Side-chain changes in an antibody Fv designed against CHERP

The target was human calcium homeostasis endoplasmic reticulum protein (CHERP).

Target sequence: ETQLDMNEFDNLLQPIIDTCTKDAISAGKNWMFSNAKSPPHCELMAGHLRNRITADGAHFELRLHLIYLINDVLHHCQRKQARELLAALQKVVVPIYCTSFLAVEEDKQQKIARLLQLWEKNGYFDDSIIQQLQSPALGLG

Starting Fv, numbered sequentially along each chain: VH: EVQLVQSGAEVKKPGESLRISCKGSGYTFTSYYIHWVRQAPGQGLEWMGAINPSGGTTGYNQKFKGRVTISADKSISTAYLQWSSLKASDTAMYYCARDFWELHEEYFDYWGQGTLVTVSS VL: AIQLTQSPSSLSASVGDRVTITCSATEQVDRLYWYLQKPGQSPQLLIYDASNRATGVPDRFSGSGSGTDFTLKISRVEAEDVGVYYCQQWDNYPLTFGQGTKVEIK

Structure prediction before any mutation:
Amino acid sequence: ETQLDMNEFDNLLQPIIDTCTKDAISAGKNWMFSNAKSPPHCELMAGHLRNRITADGAHFELRLHLIYLINDVLHHCQRKQARELLAALQKVVVPIYCTSFLAVEEDKQQKIARLLQLWEKNGYFDDSIIQQLQSPALGLG
Amino acid sequence: EVQLVQSGAEVKKPGESLRISCKGSGYTFTSYYIHWVRQAPGQGLEWMGAINPSGGTTGYNQKFKGRVTISADKSISTAYLQWSSLKASDTAMYYCARDFWELHEEYFDYWGQGTLVTVSS
Amino acid sequence: AIQLTQSPSSLSASVGDRVTITCSATEQVDRLYWYLQKPGQSPQLLIYDASNRATGVPDRFSGSGSGTDFTLKISRVEAEDVGVYYCQQWDNYPLTFGQGTKVEIK
């Protein structure tokens, strides 16, 4: 049975949203890896992040800081070869990035665009995903 | 602008206690670890330990564990390095440094000016 | 703890010379840093993660290497580059530094 304690997840996400410290990010990442028991578990976690980040009215800090969590998880997925969690995040990254990029003006867009530069450098995503991220309005359709 | 300002030089005798300070300004103090690095006269750099000011969690180099206490008072944005009983071998320059961390780039981006501690009889 | 050994321990260079400093680790290191400590000053970061220049560092400084062997190069040394250079690793705690390389400019 695929079940996750989403209240516990949200309790770990809140310090990330509020202050985005190294310890807060690590706690959220560790929780995600501890709960990455199967592809459906990974998809539930990735979908939850997508829902939080793409929600109408989500503040920029919430979006940016949770994308920072995603970045940390991508880094560790690559090092640990955690293919199922990586695949789940790959399925949601386009709406996450594009919604967040299009919601703000140039100075905040530059902070978000730095993430795309890192993701290209580190090879987390194939060319099709990268092309959609590079053209955010087209990525959302 | 980000600054780390350390307390002034100290001259002490073996067996005395001492607390030196590192005050951070120009940034959210609780968002970054503070590390302590020592440099004995004419010698190289040696990492002593670090603190997360948000929750007070510390990590120590085993060489200094039990010899020093690292602490912080987040209400005044200040980290501390403290000895209960100094030795002559504690004579050194002590630096604090801010642990910048963002998107897996991590480095010491700002350093305090140093506090010279001289321990002699 | 991961030990770092630098070579040479000291060197003397003329303005415009190419300077090479090496750092050898006792085990594999991914996160290797280079610092310059100018006389009477706090250390300043030059290179992080083996090859990335820190903000404001001139492009005459470059870092390279992987595994256990790392190199800092100054393509054309300037008078202001005088001081002691340290490598440092952040792969395992305790964080450790190399013993330093003193660079004098004549």
């Amino acid at each position: 049975e695929t079940q996750l304690d989403m209240n516990e997840f949200d309790n770990l996400l809140q310090p990330i949203i509020d202050t985005c410290t190294k310890d807060a990010i690590s706690a959220g990442k560790n929780w995600m890896f501890s709960n990455a028991k199967s592809p459906p578990h990974c998809e539930l976690m990735a979908g939850h992040l997508r829902n939080r980040i793409t929600a109408d009215g989500a503040h920029f800090e919430l979006r940016l800081h949770l994308i920072y969590l995603i970045n940390d998880v991508l880094h560790h997925c690559q090092r640990k070869q955690a293919r199922e969690l990586l695949a789940a995040l790959q399925k949601v990254v386009v709406p996450i990035y594009c919604t967040s990029f299009l919601a703000v003006e140039e100075d905040k867009q530059q902070k978000i665009a730095r993430l795309l530069q890192l993701w290209e450098k580190n090879g987390y995503f194939d060319d099709s995903i990268i092309q959609q991220l590079q053209s955010p309005a087209l990525g959302l359709g | 602008e980000v600054q780390l300002v350390q307390s002034g030089a100290e001259v002490k005798k073996p067996g005395e206690s001492l607390r030196i300070s590192c005050k951070g300004s120009g940034y959210t103090f609780t968002s970054y670890y503070i590390h302590w690095v020592r440099q004995a006269p004419g010698q190289g750099l040696e990492w002593m330990g670090a603190i997360n000011p948000s929750g007070g969690t510390t990590g120590y180099n085993q060489k200094f564990k039990g010899r020093v206490t690292i602490s912080a008072d987040k209400s005044i944005s200040t980290a501390y390095l403290q000895w209960s009983s100094l030795k002559a071998s504690d004579t050194a320059m002590y630096y604090c440094a801010r642990d910048f961390w963002e998107l897996h780039e991590e480095y010491f981006d700002y350093w305090g000016q140093g506090t010279l501690v001289t321990v002699s009889s | 703890a991961i030990q770092l050994t630098q070579s040479p321990s000291s060197l003397s260079a003329s303005v415009g010379d190419r300077v090479t400093i090496t750092c050898s680790a006792t085990e594999q290191v991914d996160r290797l840093y280079w610092y310059l400590q100018k006389p009477g000053q706090s250390p300043q970061l030059l290179i992080y993660d083996a090859s990335n220049r820190a903000t404001g560092v001139p492009d005459r400084f470059s870092g390279s290497g992987s595994g256990t062997d790392f190199t800092l190069k100054i393509s054309r040394v300037e008078a202001e580059d005088v001081g002691v250079y340290y490598c440092q690793q952040w792969d395992n705690y305790p964080l450790t530094f190399g013993q330093g390389t003193k660079v004098e400019i004549k």

Every structure and every effect on binding described here was a computational prediction, and none was measured.

The first round made the change S31Q in the first binding loop of VH, where serine only grazed target T19 and T21. The change was computed to be neutral, and the starting design was retained. Glutamine merely brushed target T19, which suggested that the position lay too near the edge of the interface for a longer polar side chain to matter.

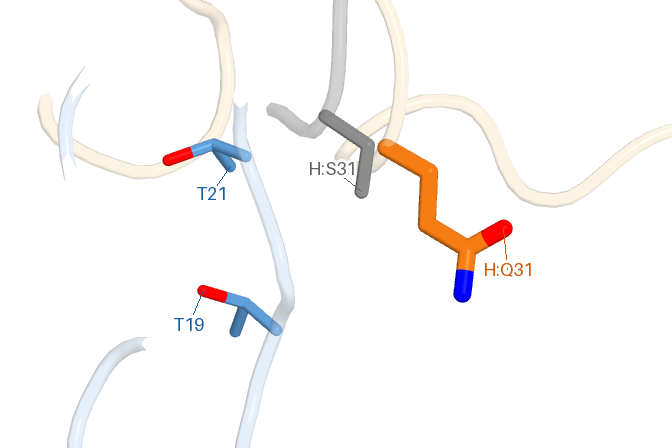
VH S31Q is shown with the old side chain in gray, the new one in orange, and target T19 and T21 in blue. Here and below, any dashes link polar atoms that lie close in one sampled model; the text counts only contacts that most of the models share.

Round two tested L103S in the third loop of VH. The leucine rested against target Y68, N71, R114, L115 and L118, all in helices. Serine was computed to make little difference and was not kept. This variant could not be placed on the target with confidence, so its contacts offered no explanation.

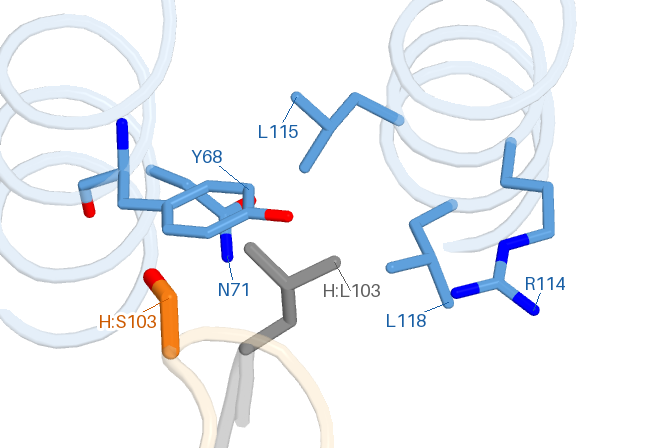
VH L103S is shown with target Y68, N71, R114, L115 and L118.

In round three, VH L103I replaced the same leucine, on the same helical surface, with an isomer that branches closer to the backbone. The computed effect was again neutral, and leucine stayed. Isoleucine still met target Y68, R114, L115 and L118, though no longer N71. One hydrophobic side chain apparently served about as well as the other.

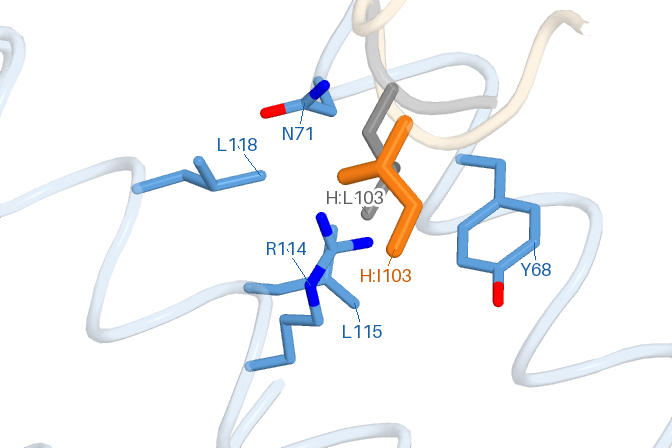
VH L103I appears beside target Y68, N71, R114, L115 and L118.

Round four, VH L103G, removed the side chain that lay against target Y68, L115 and their neighbors. This was computed to be strongly favorable, and the variant became the best design so far. Glycine itself hardly reached Y68, but the antibody shifted on the target. VH W101 gained contact with target C20 and T21, and VH H104 left target D72 for L115, while VH E102 lost its salt bridge to target R114. Since serine had not helped, small size alone seemed insufficient. Glycine allows backbone shapes that other residues resist, and it may have let the loop settle its neighboring side chains into a better fit.

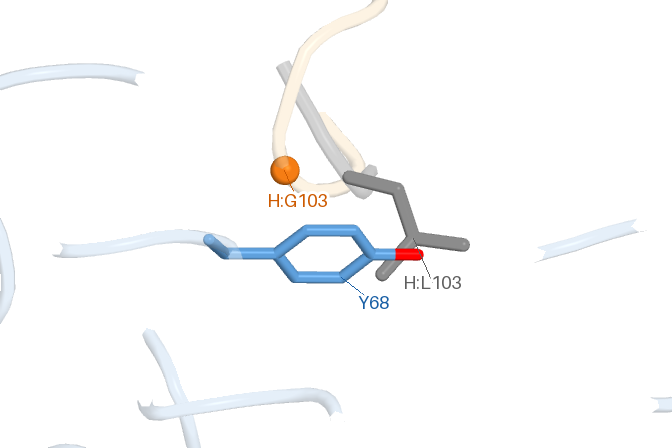
VH L103G is shown near target Y68, with the old binder laid onto the new pose.

Round five moved to the first loop of VL with R31N, at an arginine that made only glancing contact with target H75. With no appreciable effect computed, the change was set aside. Asparagine touched H75 just as lightly, so the long, positively charged side chain seemed to contribute little in this design.

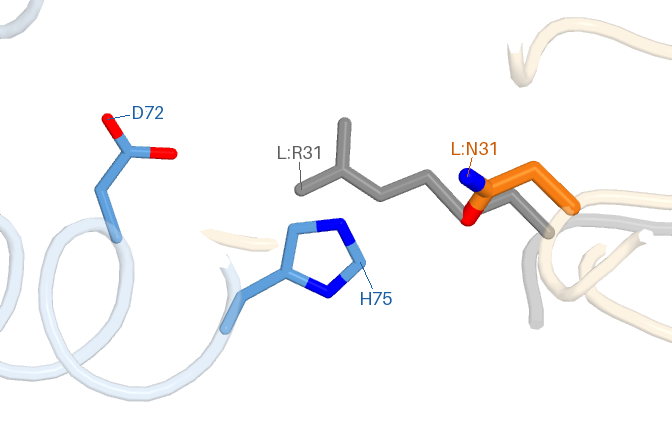
VL R31N is drawn with target D72 and H75.

Next door, VL D30 lay against target H75 and formed a salt bridge with target R79. Round six changed it by D30Q, which was computed to be highly favorable and was carried forward along with VH G103. Glutamine made hydrogen bonds to target H75, Q78, N122 and Y124 and fitted against H75 and N122. Target R79 lost its salt bridges to VL positions 30 and 91 but gained one to VL E27. An amide can both donate and accept hydrogen bonds, whereas a carboxylate only accepts them, and this probably made glutamine the better match for a cluster of polar, largely uncharged side chains.

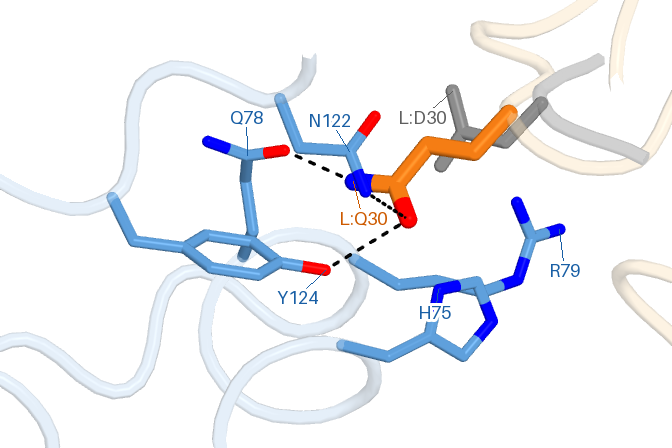
VL D30Q is shown among target H75, Q78, R79, N122 and Y124.

Round seven tried VH H104K. In the best design so far, this histidine leaned on target Y68, L115 and L118. Lysine was computed to be about equivalent and was not adopted. It kept contact with Y68 and L115 and traded L118 for R114, so its long hydrocarbon stem may have stood in for the ring without adding much.

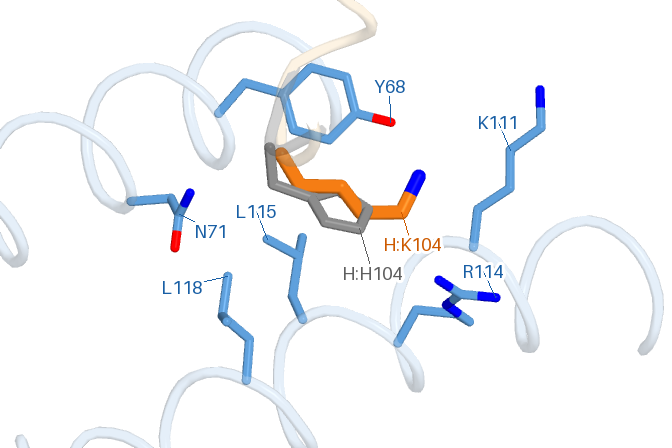
VH H104K appears with target Y68, N71, K111, R114, L115 and L118.

In round eight, the change was VH W101L, at a tryptophan that spread across target C20, T21, K22 and I25, where a loop meets a helix. The result was computed to be strongly unfavorable, and tryptophan was retained. No reliable arrangement of the complex emerged for the variant. A plausible reading was that leucine, although hydrophobic, could not cover the surface spanned by the broad, flat indole ring.

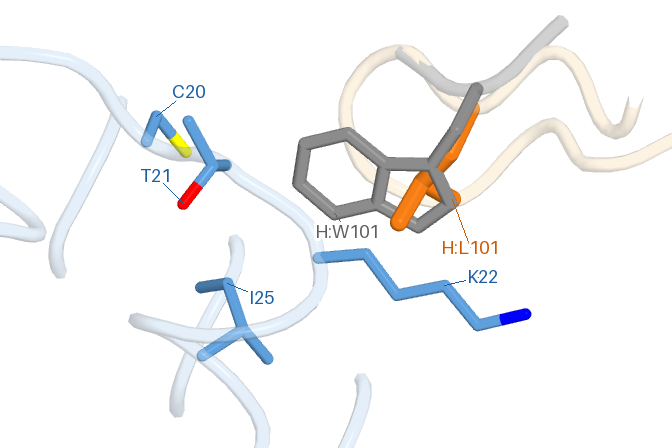
VH W101L is shown with target C20, T21, K22 and I25.

Round nine removed a negative charge with VH E102Q. By this stage the glutamate only skimmed target Y68 and K111. Computed to be neither favorable nor unfavorable, the change was dropped. Glutamine did form a hydrogen bond to Y68, but such a bond often just replaces one to water, which may be why it brought no gain.

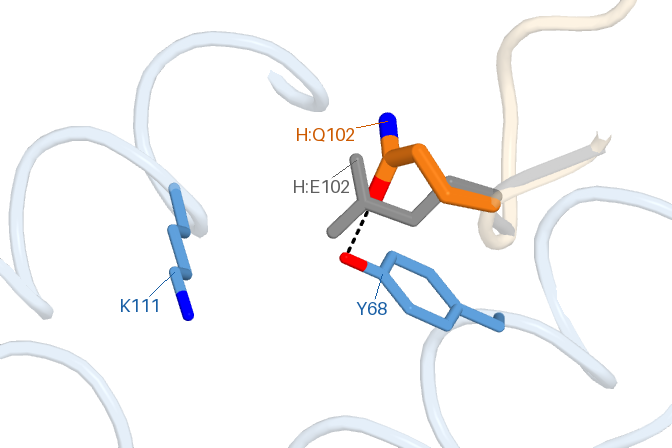
VH E102Q is drawn next to target Y68 and K111.

Round ten returned to the histidine lying on target Y68, L115 and L118, this time with VH H104Y. The change was computed to be slightly favorable, and it joined VH G103 and VL Q30 in the best design so far. Tyrosine preserved those contacts, also lay against target R114, and made hydrogen bonds to R114 and to the backbone of target K111. A larger ring tipped with a hydroxyl probably combined packing and polar bonding better than histidine or lysine had. The salt bridge between VH E105 and target R114 was lost, which may have limited the benefit.

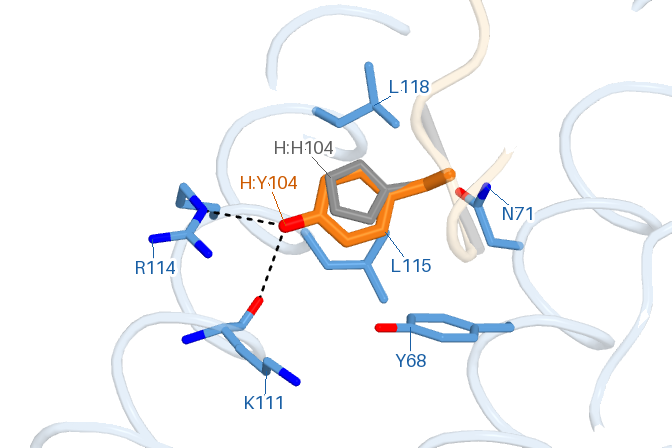
VH H104Y appears with target Y68, N71, K111, R114, L115 and L118.

Round eleven combined VL E27W and VL R31W. The glutamate formed a salt bridge with target R79, and the arginine had rested against target H75 since round six. Together the changes were computed to be highly unfavorable, and neither was kept. VL W27 scarcely reached R79, while VL W31 stayed against H75, and farther away VH Y104 lost contact with target L118. The missing salt bridge, the added bulk or both could have been responsible, and the paired test could not separate them.

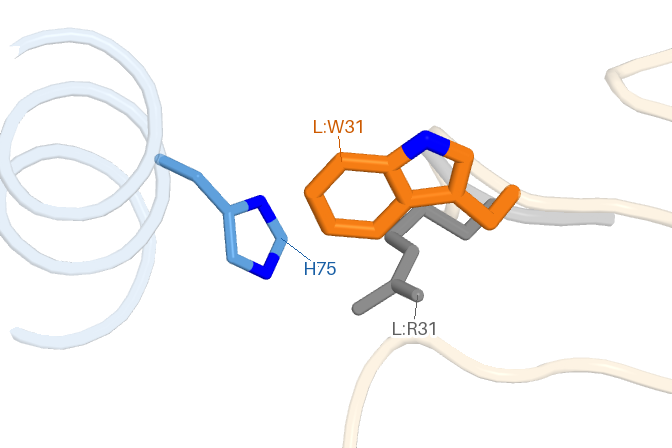
VL R31W, one change of the pair, is shown beside target H75.

In round twelve, VL R31Y altered only the arginine that lay against target H75. Tyrosine was computed to be unfavorable, so arginine remained. The new ring still contacted H75, and the complex even gained salt bridges elsewhere, from VH E105 to target R114 and from VL D91 to target R79. The contacts therefore did not explain the result, although a rigid aromatic ring may have been harder to accommodate here than a flexible or smaller side chain.

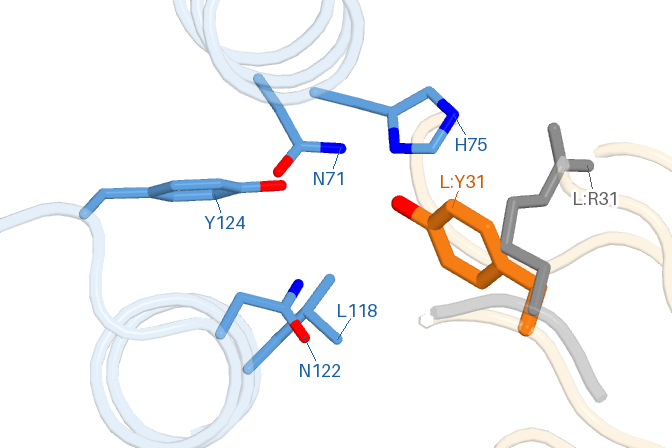
VL R31Y is drawn with target N71, H75, L118, N122 and Y124.

Round thirteen paired VL Q30N with VL R31L. The glutamine was hydrogen bonded to target H75, Q78, N122 and Y124, and the arginine contacted H75. The computed outcome was essentially unchanged, and the pair was not carried forward. Asparagine kept the hydrogen bonds to H75, Q78 and Y124, lost the one to N122 and added a backbone hydrogen bond with target K121, while leucine lay against H75. Unless the two changes had offset each other, a shorter amide seemed adequate at VL 30 and a positive charge unnecessary at VL 31.

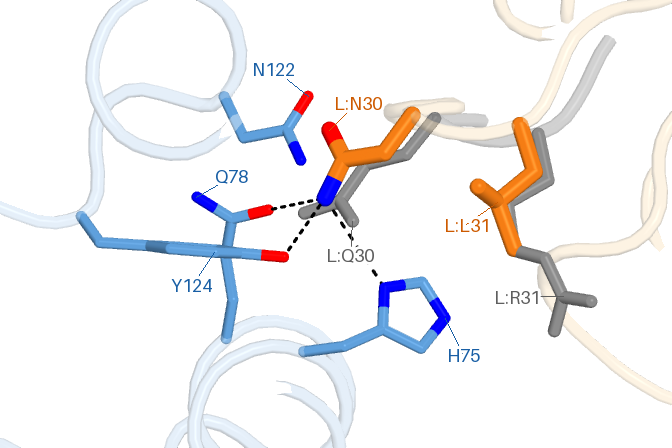
VL Q30N and VL R31L are shown with target H75, Q78, N122 and Y124.

Round fourteen made a change in each chain, VH E102W and VL R31W. The glutamate had only marginal contact with target K111, and the arginine still sat against target H75. This combination was computed to be strongly unfavorable and was discarded. Its placement on the target was too uncertain to reveal new contacts. The result agreed with the other rounds that put an aromatic ring at VL 31, but the tryptophan at VH 102 could also have been the cause.

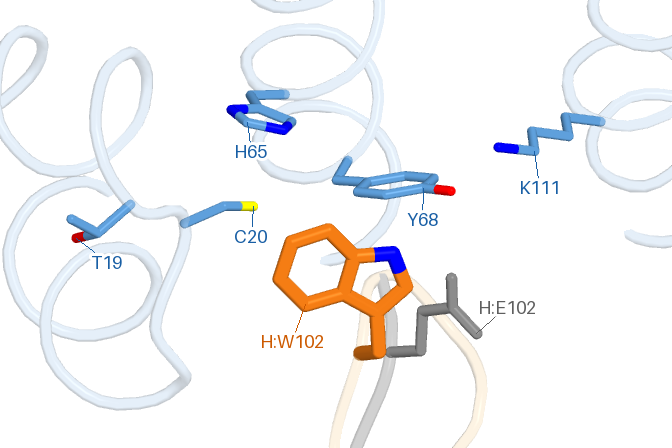
VH E102W, one change of the pair, appears with target T19, C20, H65, Y68 and K111.

The best design overall was the one from round ten, carrying VH L103G, VH H104Y and VL D30Q. Its interface was predicted with confidence and computed to be far more favorable than that of the starting Fv.

Final sequence: VH: EVQLVQSGAEVKKPGESLRISCKGSGYTFTSYYIHWVRQAPGQGLEWMGAINPSGGTTGYNQKFKGRVTISADKSISTAYLQWSSLKASDTAMYYCARDFWEGYEEYFDYWGQGTLVTVSS VL: AIQLTQSPSSLSASVGDRVTITCSATEQVQRLYWYLQKPGQSPQLLIYDASNRATGVPDRFSGSGSGTDFTLKISRVEAEDVGVYYCQQWDNYPLTFGQGTKVEIK

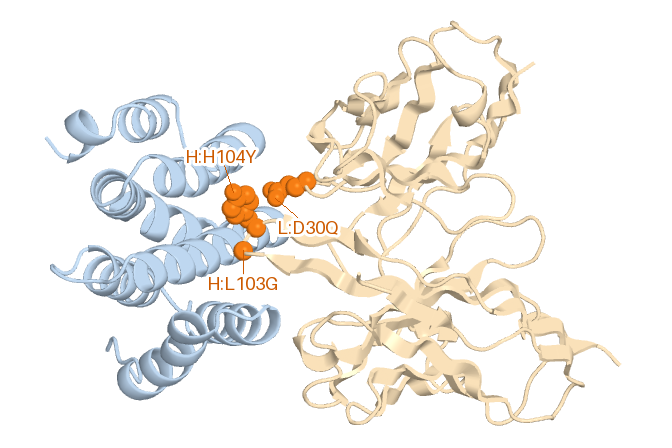
The whole final complex is shown with the target in pale blue, the binder in pale orange, and the side chains that differ from the start as orange spheres.

Taken together, the predictions favored a binder that set aromatic side chains from the third VH loop on separate patches of CHERP. Tryptophan at VH 101 covered target C20, T21, K22 and I25, and tyrosine at VH 104, preferred by a small margin, lay on target Y68, R114, L115 and L118. Between them, glycine was favored at VH 103, probably because it let the loop settle. On the VL side, the predictions favored a neutral amide over aspartate at position 30, facing target H75, Q78, N122 and Y124. Polar contacts surrounded this core in the modelled complex, although none was tested on its own: VH D99 and E106 paired with target K22, VH Y33 and N52 bonded to target D23, and VL E27 paired with target R79.

The predictions argued against reducing VH W101 to leucine and against an aromatic ring at VL 31, most clearly tyrosine. Tryptophans at VL 27, VL 31 and VH 102 were also suspect, though they were tried only in pairs. Modest polar exchanges at VH 31, VH 102 and VL 31, made where the side chain hardly reached the target, left predicted binding about where it was.